Designing a nanobody against a SPOR domain: a polar helix with few greasy footholds

The target is a SPOR domain-containing protein from Bacteroidota, possibly one domain of a longer chain. SPOR domains are best known for binding peptidoglycan in the bacterial cell wall. The chemical problem here is a helix whose exposed face is mostly polar, with an arginine, an asparagine, a serine and a glutamine, and only a little greasy surface among them. Beside it lie a glycine-rich strand carrying a phenylalanine, and a loop with a tyrosine. A binder has to satisfy the polar groups and still find something to pack against. The structures and binding effects described here are all computed, likely but not verified by any measurement.

Target sequence: MEIYASYSSDSEYYTIQVGFGTYQRAENLKSQVDVDFPGWNSKIVFDSPTYRVHVGKFKTKLEAERRFIEVRQKYPASLLLRPEKSLR

The binder is a nanobody, numbered sequentially along the chain shown rather than by an antibody scheme.

Starting binder sequence: EVQLQASGGGLVQAGGSLRLSCAASGSISKYFPKAWYRQSPGKERELVAKSVGGTTTYADSVKGRFTISNDAAKNTVDLQMNSLKPEDTAVYYCNADDLRVAGASDDEGQVWGQGTQVTVSS

Structure prediction before any mutation:
Amino acid sequence: MEIYASYSSDSEYYTIQVGFGTYQRAENLKSQVDVDFPGWNSKIVFDSPTYRVHVGKFKTKLEAERRFIEVRQKYPASLLLRPEKSLR
Amino acid sequence: EVQLQASGGGLVQAGGSLRLSCAASGSISKYFPKAWYRQSPGKERELVAKSVGGTTTYADSVKGRFTISNDAAKNTVDLQMNSLKPEDTAVYYCNADDLRVAGASDDEGQVWGQGTQVTVSS
């Protein structure tokens, strides 16, 4: 079995923003996302003035794009995000 | 587009039980959270029970006595109310939200049913 080498870019990970809103709506959305995509890991991110729900942590763009298709079927407002490398 | 209709209210003696049911005119499976609220005279509407993500949340005053349940086959959200007290007397409203609609407002995507009266006599 070949070790997957999708880390060609330095520590960058793709994720999917499922939606956003008030903290209460983001909490509820995260709870449902955890049921819809078990094991994908989700989190709430504050991006003033709203709270964003992210799902998944994908090493390659290709994997992220394939998973994004799945997410958009349930959450049409979702966006594919490239987290910026944050050194310094 | 989804219309909600609550039923099952009535008059019951303290210690009794009632089951409220909230039927939807269309599929409710895409709506979450699903919730029951109540409003007593002179008070603000308060959350009674909420279901989202396989998790249920209850007001402290009803914990252990009330149970919210979803029935996808019947397309209903039910509230089983046991050990009723006069303090539970209120108009009960069901509510569902479409969280797939992104937005900065709490009431975006929400759908409310008409209320059903529950009266608990001592």

In the starting model, CDR3 does most of the work. The binder's Asp97 forms a salt bridge with target Arg25, and the backbones of Asp98, Val101 and Glu108 hydrogen-bond to the same arginine. Leu99 packs on target Asn28 and Leu29, Arg100 on Tyr75 and Pro76, and Ala102 on Phe20. Gly103 pairs backbone to backbone with Phe20, while Asp106 hydrogen-bonds to Thr22. From CDR2, Lys50 hydrogen-bonds to Asn28, Val52 packs on Asn28, and the backbone of Gly53 hydrogen-bonds to Gln32. Each mutant below is compared with the parent, meaning the best design so far, and replaces it only when it is predicted to bind better.

The first mutant carries R100D+S105Y, both in CDR3. In the parent, Arg100 lies against target Tyr75 and Pro76, while Ser105 makes only slight contact with Thr22 and Arg25. For this binder, R100D+S105Y is predicted to hinder binding, and the parent stays. The model finds no reliable placement for either new side chain. Aspartate is shorter than arginine and carries the opposite charge, so it probably cannot replace the packing on Tyr75, but the two mutations are not separated here.

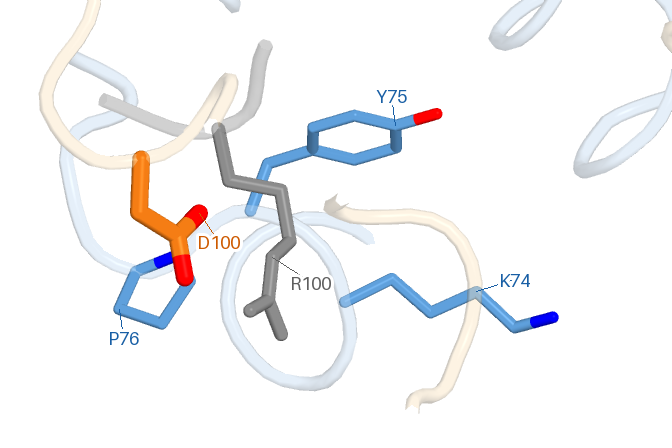
R100D in close-up, with the old side chain in gray, the new one in orange and target residues Lys74, Tyr75 and Pro76 in blue. The close-ups each come from a single predicted structure, whose polar contacts are dashed; the text counts only contacts that most of the models share.

L99H changes the CDR3 leucine that packs on target Asn28 and Leu29. For the binder carrying L99H, association with the target is predicted to be disfavored relative to the parent, which is kept. Histidine does not settle into a dependable pose. It is more polar than leucine, which likely makes it a poorer partner for Leu29.

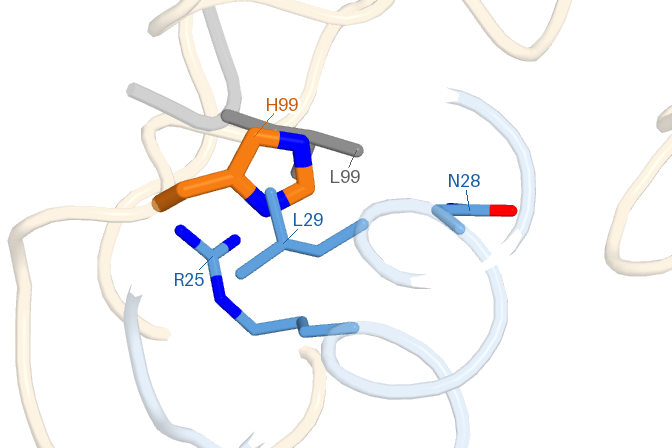
L99H in close-up, with target residues Arg25, Asn28 and Leu29.

G103N alters a CDR3 glycine whose backbone pairs with the backbone of target Phe20. As a result of G103N, predicted affinity toward the target is neither gained nor lost, and the parent is unchanged. The modelled backbone hydrogen bond disappears, and asparagine makes only light contact with Phe20, Gly21 and Arg25. The contacts do not show what offsets the missing bond.

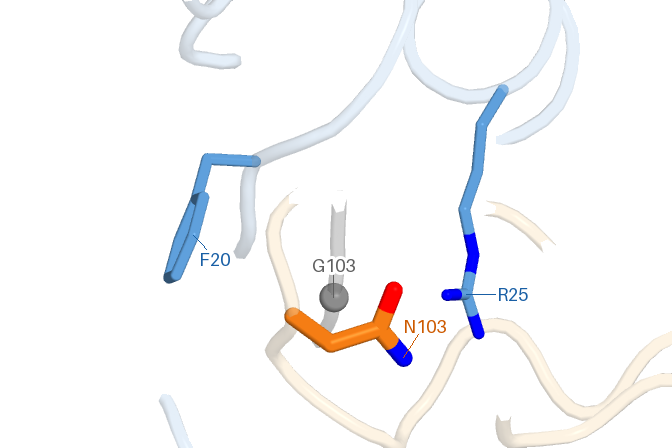
G103N in close-up, with target residues Phe20 and Arg25.

F32G strips the side chain from a CDR1 phenylalanine that has no steady contact with the target in the parent. Carrying F32G, the mutant is predicted to bind worse than the parent, so Phe32 stays. The glycine variant has no trustworthy pose at this position. Losing a large aromatic group may cost greasy surface near the interface, though the parent's contacts do not show this directly.

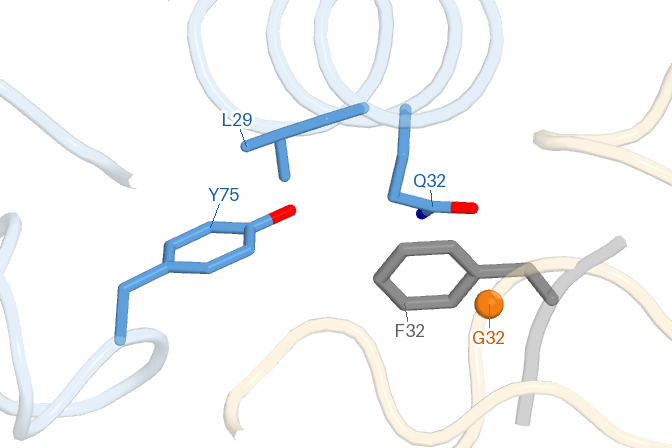
F32G in close-up, with target residues Leu29, Gln32 and Tyr75.

D98L replaces a CDR3 aspartate whose backbone, not its side chain, hydrogen-bonds to target Arg25. Binding by the D98L mutant is predicted to trail that of the parent, and the mutation is dropped. Leucine's position cannot be modelled with confidence. Its backbone could in principle make the same bond, so the likelier cost is the negative charge, which suits the neighborhood of a positively charged arginine.

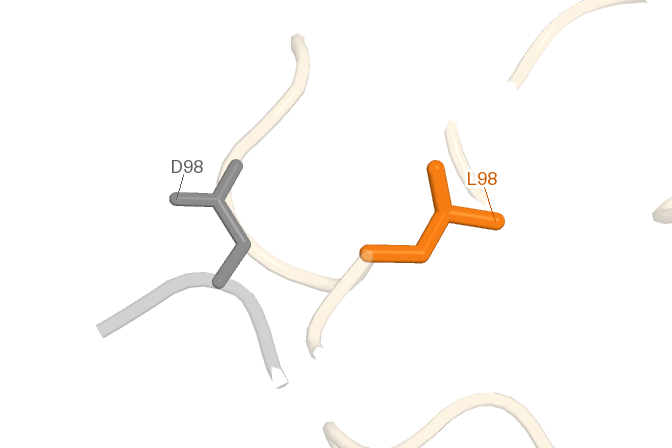
D98L in close-up, laid onto the parent's pose, where no target residue is close enough to be drawn.

F32E returns to the CDR1 phenylalanine, still without a steady target contact in the parent, and puts a charged side chain there. For this binder, F32E is predicted to hinder binding, and the parent remains. The glutamate, too, lacks a reliable placement. It has some size but is charged and not aromatic, so the result fits the idea that this position favors greasy, aromatic character.

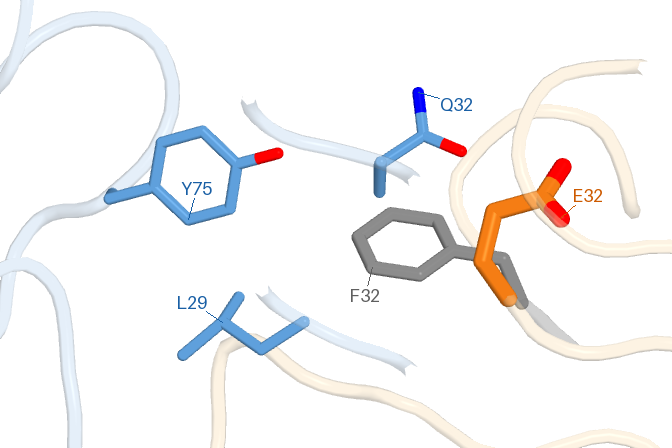
F32E in close-up, with target residues Leu29, Gln32 and Tyr75.

L99A trims the leucine that packs on target Asn28 and Leu29 down to a methyl group. For the mutant carrying L99A, association with the target is predicted to be disfavored relative to the parent, which carries on unchanged. No pose for the alanine can be relied on. Alanine is nonpolar but small, so it probably leaves too little surface to cover Leu29.

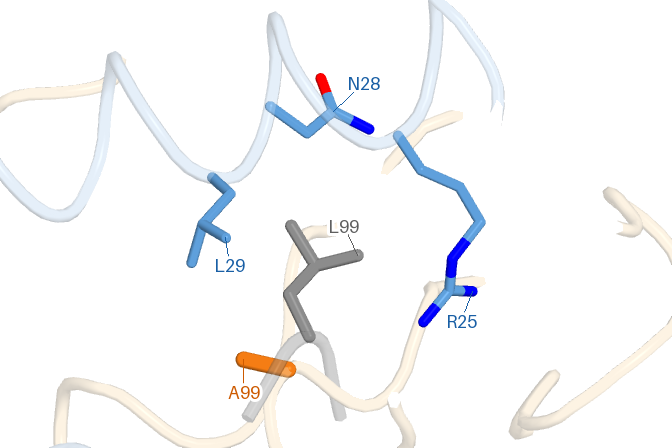
L99A in close-up, with target residues Arg25, Asn28 and Leu29.

V52I adds one carbon to the CDR2 valine that packs on target Asn28. As a result of V52I, affinity toward the target is predicted to be lost, and valine is retained. The model is unsure where the isoleucine goes. Since the two side chains are equally greasy, the extra size is the likelier problem, perhaps because there is little room to spare.

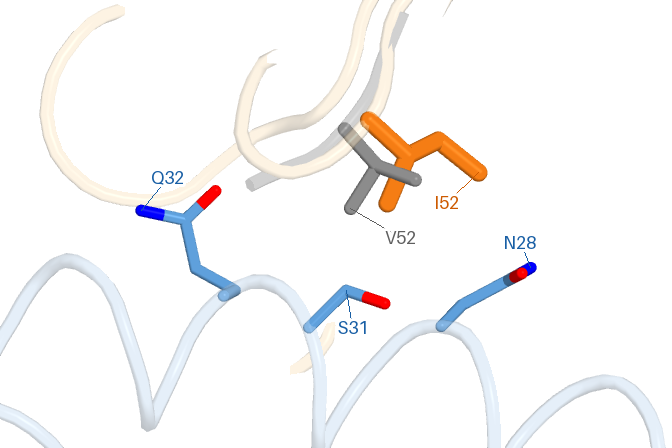
V52I in close-up, with target residues Asn28, Ser31 and Gln32.

G53N gives a side chain to the CDR2 glycine whose backbone hydrogen-bonds to target Gln32. Carrying G53N, the binder is predicted to bind better than the parent, and it becomes the new parent. Asn53 itself has no steady contact with the target, and the old backbone bond is gone, as is the packing of Val52 on Asn28. CDR1 instead moves into play: the binder's Ser29 hydrogen-bonds to target Gln32, and Tyr31 packs on target Ser31 and Val35. These new contacts, rather than any made by the asparagine, may account for the gain.

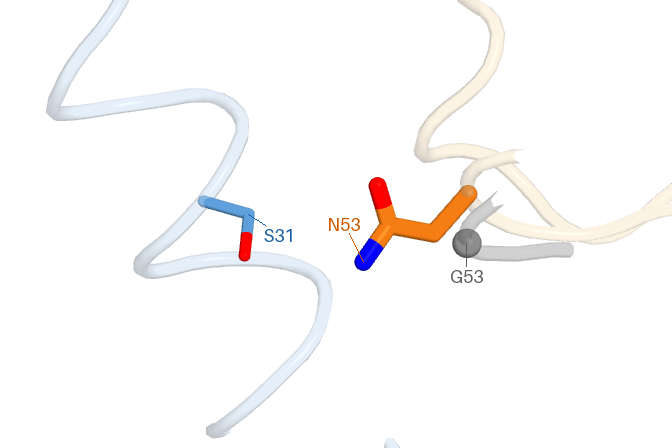
G53N in close-up, with the old binder laid onto the new pose and target residue Ser31 shown.

L99D, made on the parent with Asn53, puts a negative charge where Leu99 now packs on target Arg25, Asn28 and Leu29. Binding by the L99D mutant is predicted to trail that of the parent by a wide margin, so leucine stays. The aspartate has no well-defined pose. Arg25 is nearby and could attract a negative charge, but that apparently does not repay the loss of greasy surface against Leu29.

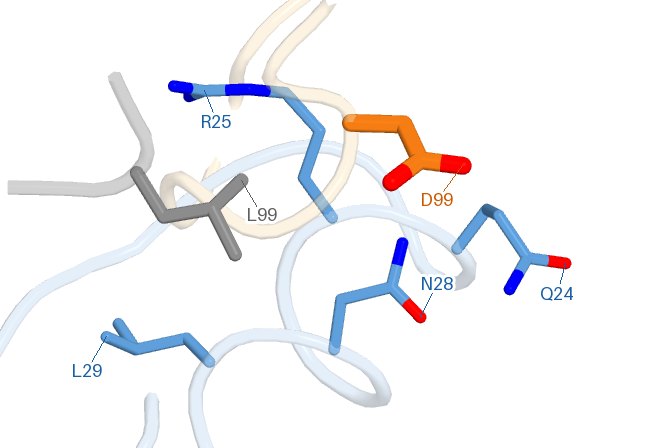
L99D in close-up, laid onto the parent's pose, with target residues Gln24, Arg25, Asn28 and Leu29.

R100Y+A104P changes two CDR3 positions. Arg100 packs on target Tyr75, and Ala104 makes slight contact with Phe20, Thr22 and Thr50. For this binder, R100Y+A104P is predicted to hinder binding strongly, and neither mutation is kept. Both new residues lack a confident placement. Tyrosine can offer an aromatic face but not arginine's positive charge, and proline stiffens the backbone; this mutant cannot say which change does the harm.

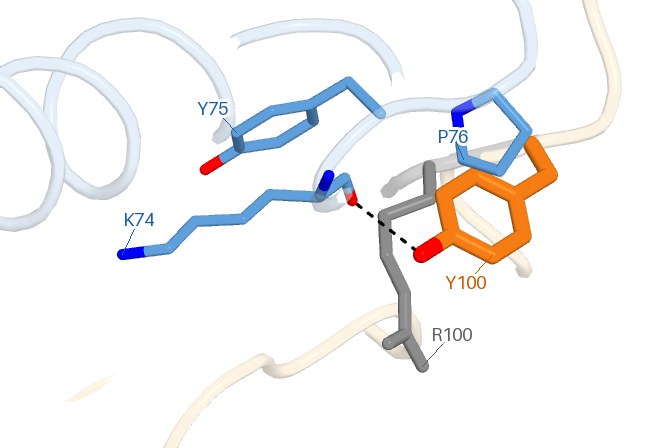
R100Y in close-up, with target residues Lys74, Tyr75 and Pro76.

N53R+L99V joins a CDR2 mutation to one in CDR3. Asn53 has no steady target contact, while Leu99 packs on target Arg25, Asn28 and Leu29. For the binder carrying N53R+L99V, association with the target is predicted to be favored over the parent, and both mutations are carried forward. Arg53 now hydrogen-bonds to target Asn28 and Ser31. Val99 keeps its packing on Asn28 and Leu29 but loses Arg25, and Tyr31 trades Val35 for Asn28. Arginine's long, polar side chain suits this part of the helix, but the pair's gain cannot yet be divided between its members.

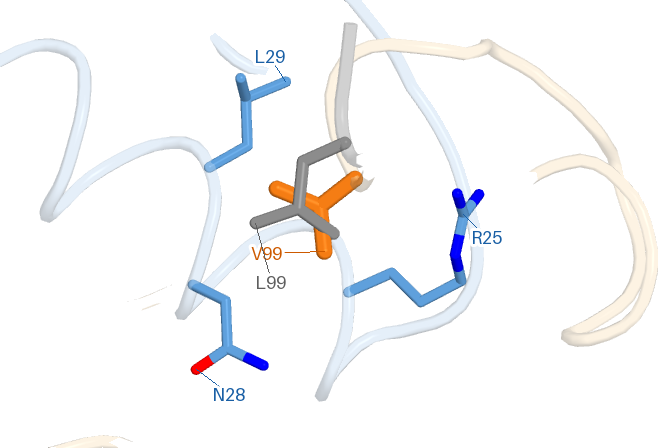
L99V in close-up, with target residues Arg25, Asn28 and Leu29.

P33I replaces a CDR1 proline that only grazes target Asn28. As a result of P33I, predicted affinity toward the target is neither gained nor lost, and the parent keeps its proline. Isoleucine packs on Asn28, but the whole pose shifts. The binder gains hydrogen bonds from Tyr37 to target Gln24 and from Lys50 to Asn28, plus packing of Val52 on Ser31. It loses the bond from Ser29 to Gln32 and the packing of Tyr31 on Asn28 and Ser31. The exchange plausibly comes out even.

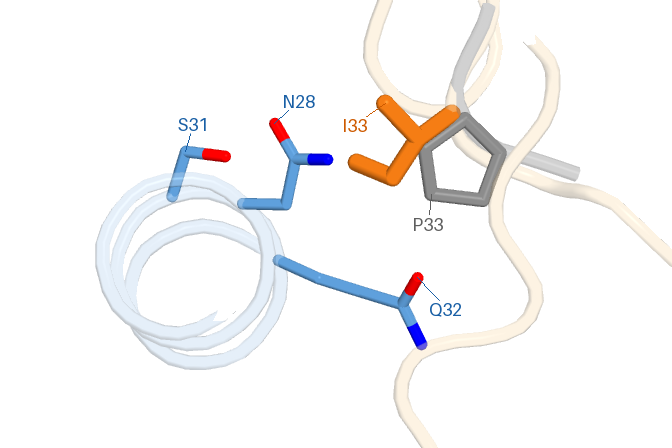
P33I in close-up, with the old binder laid onto the new pose and target residues Asn28, Ser31 and Gln32 shown.

V99Y+G103H enlarges two CDR3 residues: Val99, which packs on target Asn28 and Leu29, and Gly103, whose backbone pairs with that of Phe20. Carrying V99Y+G103H, the mutant is predicted to bind much worse than the parent, which is retained. Neither new side chain finds a credible position. Both are far bulkier than what they replace, so crowding is a reasonable suspicion, but the two effects are not isolated.

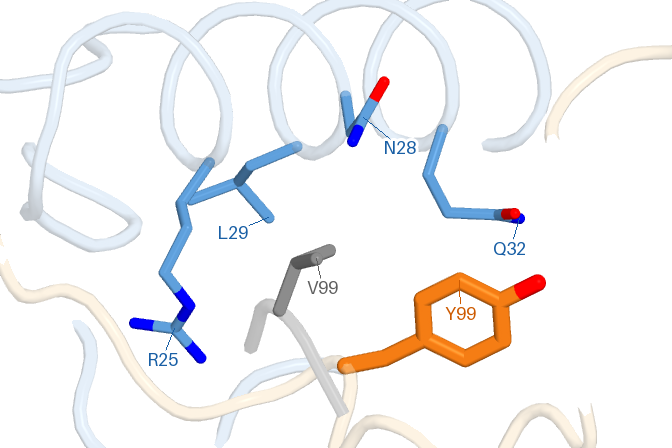
V99Y in close-up, with the mutant laid onto the parent's pose and target residues Arg25, Asn28, Leu29 and Gln32 shown.

D97E lengthens the CDR3 side chain that forms the salt bridge with target Arg25, leaving its charge unchanged. Binding by the D97E mutant is predicted to trail that of the parent by a large margin, so aspartate stays. Glu97 has only faint contact with Arg25. The backbone bond from Asp98 to Arg25 also goes, as do the bond from Arg53 to Asn28 and the packing of Tyr31 on Asn28. New packing of Val99 and Arg100 on target Gln32, and of Tyr31 on Val35, does not make up for this. Charge alone seems insufficient; the shorter acid appears to fit better.

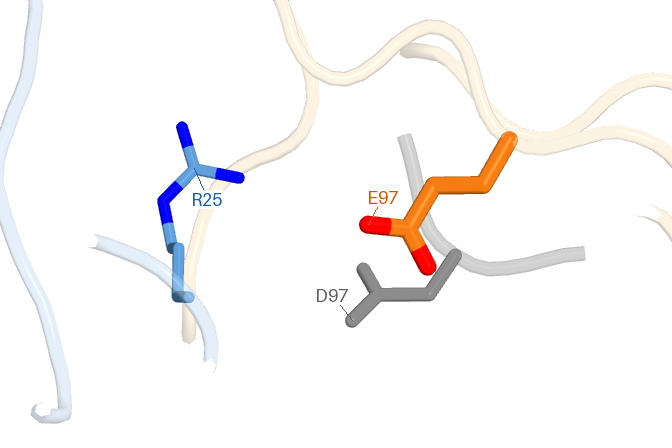
D97E in close-up, with target residue Arg25.

T55G removes the side chain of a CDR2 threonine that has no steady contact with the target. For this binder, T55G is predicted to hinder binding strongly, and threonine is kept. Gly55 touches nothing steadily either, but the interface rearranges around it. Arg53 loses its hydrogen bond to target Asn28, and Tyr31 swaps Asn28 for Val35, while Pro33 packs on Asn28 and the backbone of Glu108 bonds to Arg25. Glycine is more flexible than threonine and may unsettle the loop that holds Arg53, but the contacts alone do not explain so large a loss.

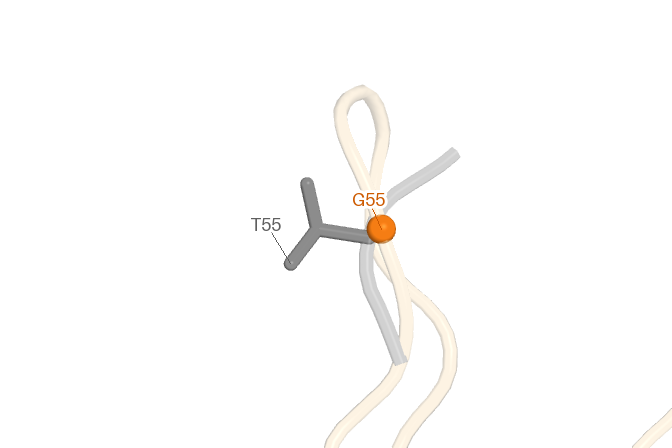
T55G in close-up, with the old binder laid onto the new pose, where no target residue is close enough to be drawn.

A104P is made here by itself, on the parent with Arg53 and Val99. Ala104 makes slight contact with target Phe20, Thr22 and Thr50. For the binder carrying A104P, association with the target is predicted to be favored over the parent, and Pro104 is carried forward. The proline makes the same slight contacts as the alanine did, so they do not explain the gain. A stiffer CDR3 is one possible reason.

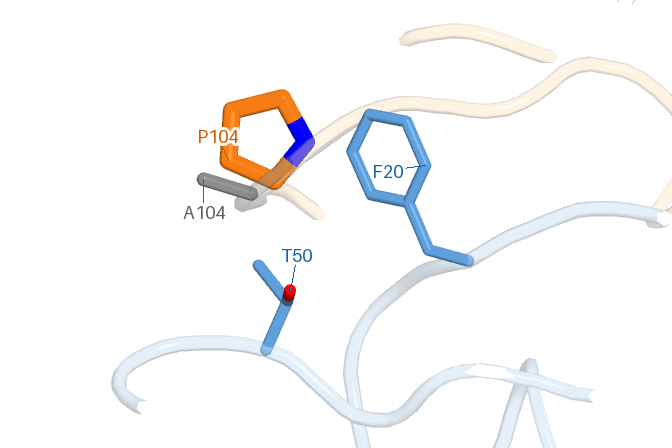
A104P in close-up, with target residues Phe20 and Thr50.

V99L restores leucine in place of the valine that packs on target Asn28 and Leu29, with Arg53 and Pro104 held fixed. As a result of V99L, affinity toward the target is predicted to be lost, and valine stays. Leu99 actually touches more of the target, adding Arg25, while Tyr31 moves from Asn28 to Val35. The count of partners therefore does not explain the result; valine's smaller size may simply suit this setting better.

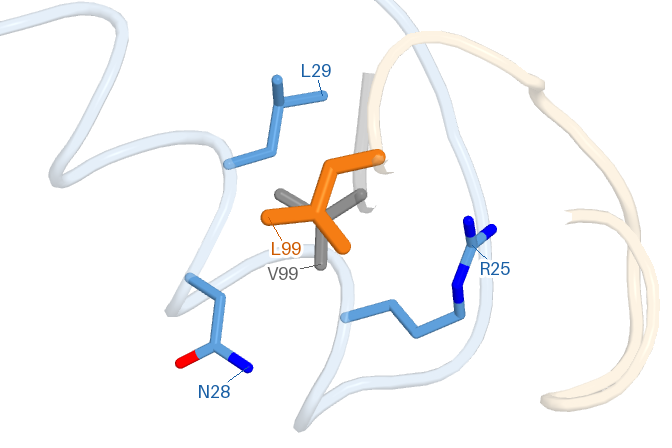
V99L in close-up, with target residues Arg25, Asn28 and Leu29.

The best design overall is thus the binder with G53R+L99V+A104P relative to the start, and it is predicted to bind far better than the starting design. Its modelled interface is only moderately confident.

Final binder sequence: EVQLQASGGGLVQAGGSLRLSCAASGSISKYFPKAWYRQSPGKERELVAKSVRGTTTYADSVKGRFTISNDAAKNTVDLQMNSLKPEDTAVYYCNADDVRVAGPSDDEGQVWGQGTQVTVSS

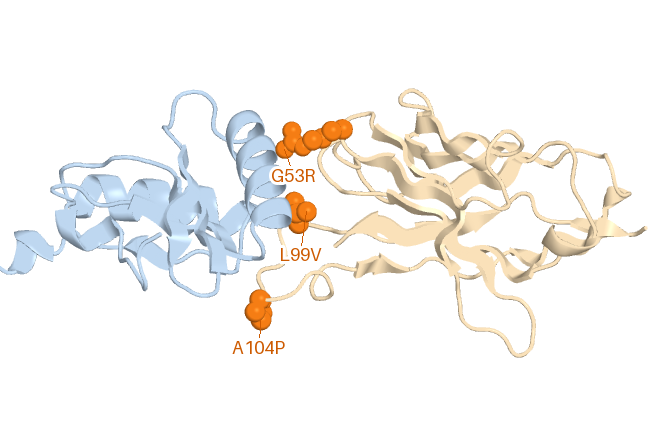
The whole final complex, with the target in pale blue, the binder in pale orange and the side chains that differ from the start as orange spheres.

Taken together, the predictions favor a binder that anchors on target Arg25 with acid from CDR3. Position 97 wants aspartate, since even glutamate is predicted to cost a great deal, and position 98 also favors aspartate over leucine. Next to them, position 99 wants a compact, greasy side chain to pack on target Asn28 and Leu29. Histidine, alanine and aspartate all fare worse than leucine there, and valine beats leucine once Arg53 and Pro104 are in place. Tyrosine at 99 is doubtful, having been tried only alongside G103H.

Along the helix, position 53 favors a long polar side chain. Arginine there is modelled to reach target Glu27, through its backbone, as well as Asn28 and Ser31, though its own share of the gain was never isolated. CDR1 supports it, with Ser29 bonding to target Gln32 and Tyr31 packing on Asn28 and Ser31. Phe32, which packs on Gln32 in the final model, is best left aromatic, as neither glycine nor glutamate replaces it. Val52 and Thr55 are also best left alone, even though Thr55 touches nothing, while Pro33 tolerates isoleucine.

At the far end of CDR3, keeping Arg100 against target Tyr75 is the safer choice, although both of its replacements came with a second mutation. Proline at 104 is favored when Arg100 is present. Gly103 tolerates asparagine, but histidine there is unresolved. What to avoid, on these predictions, is polar or charged groups at position 99, a longer acid at 97, and the assumption that a residue without target contacts is free to change.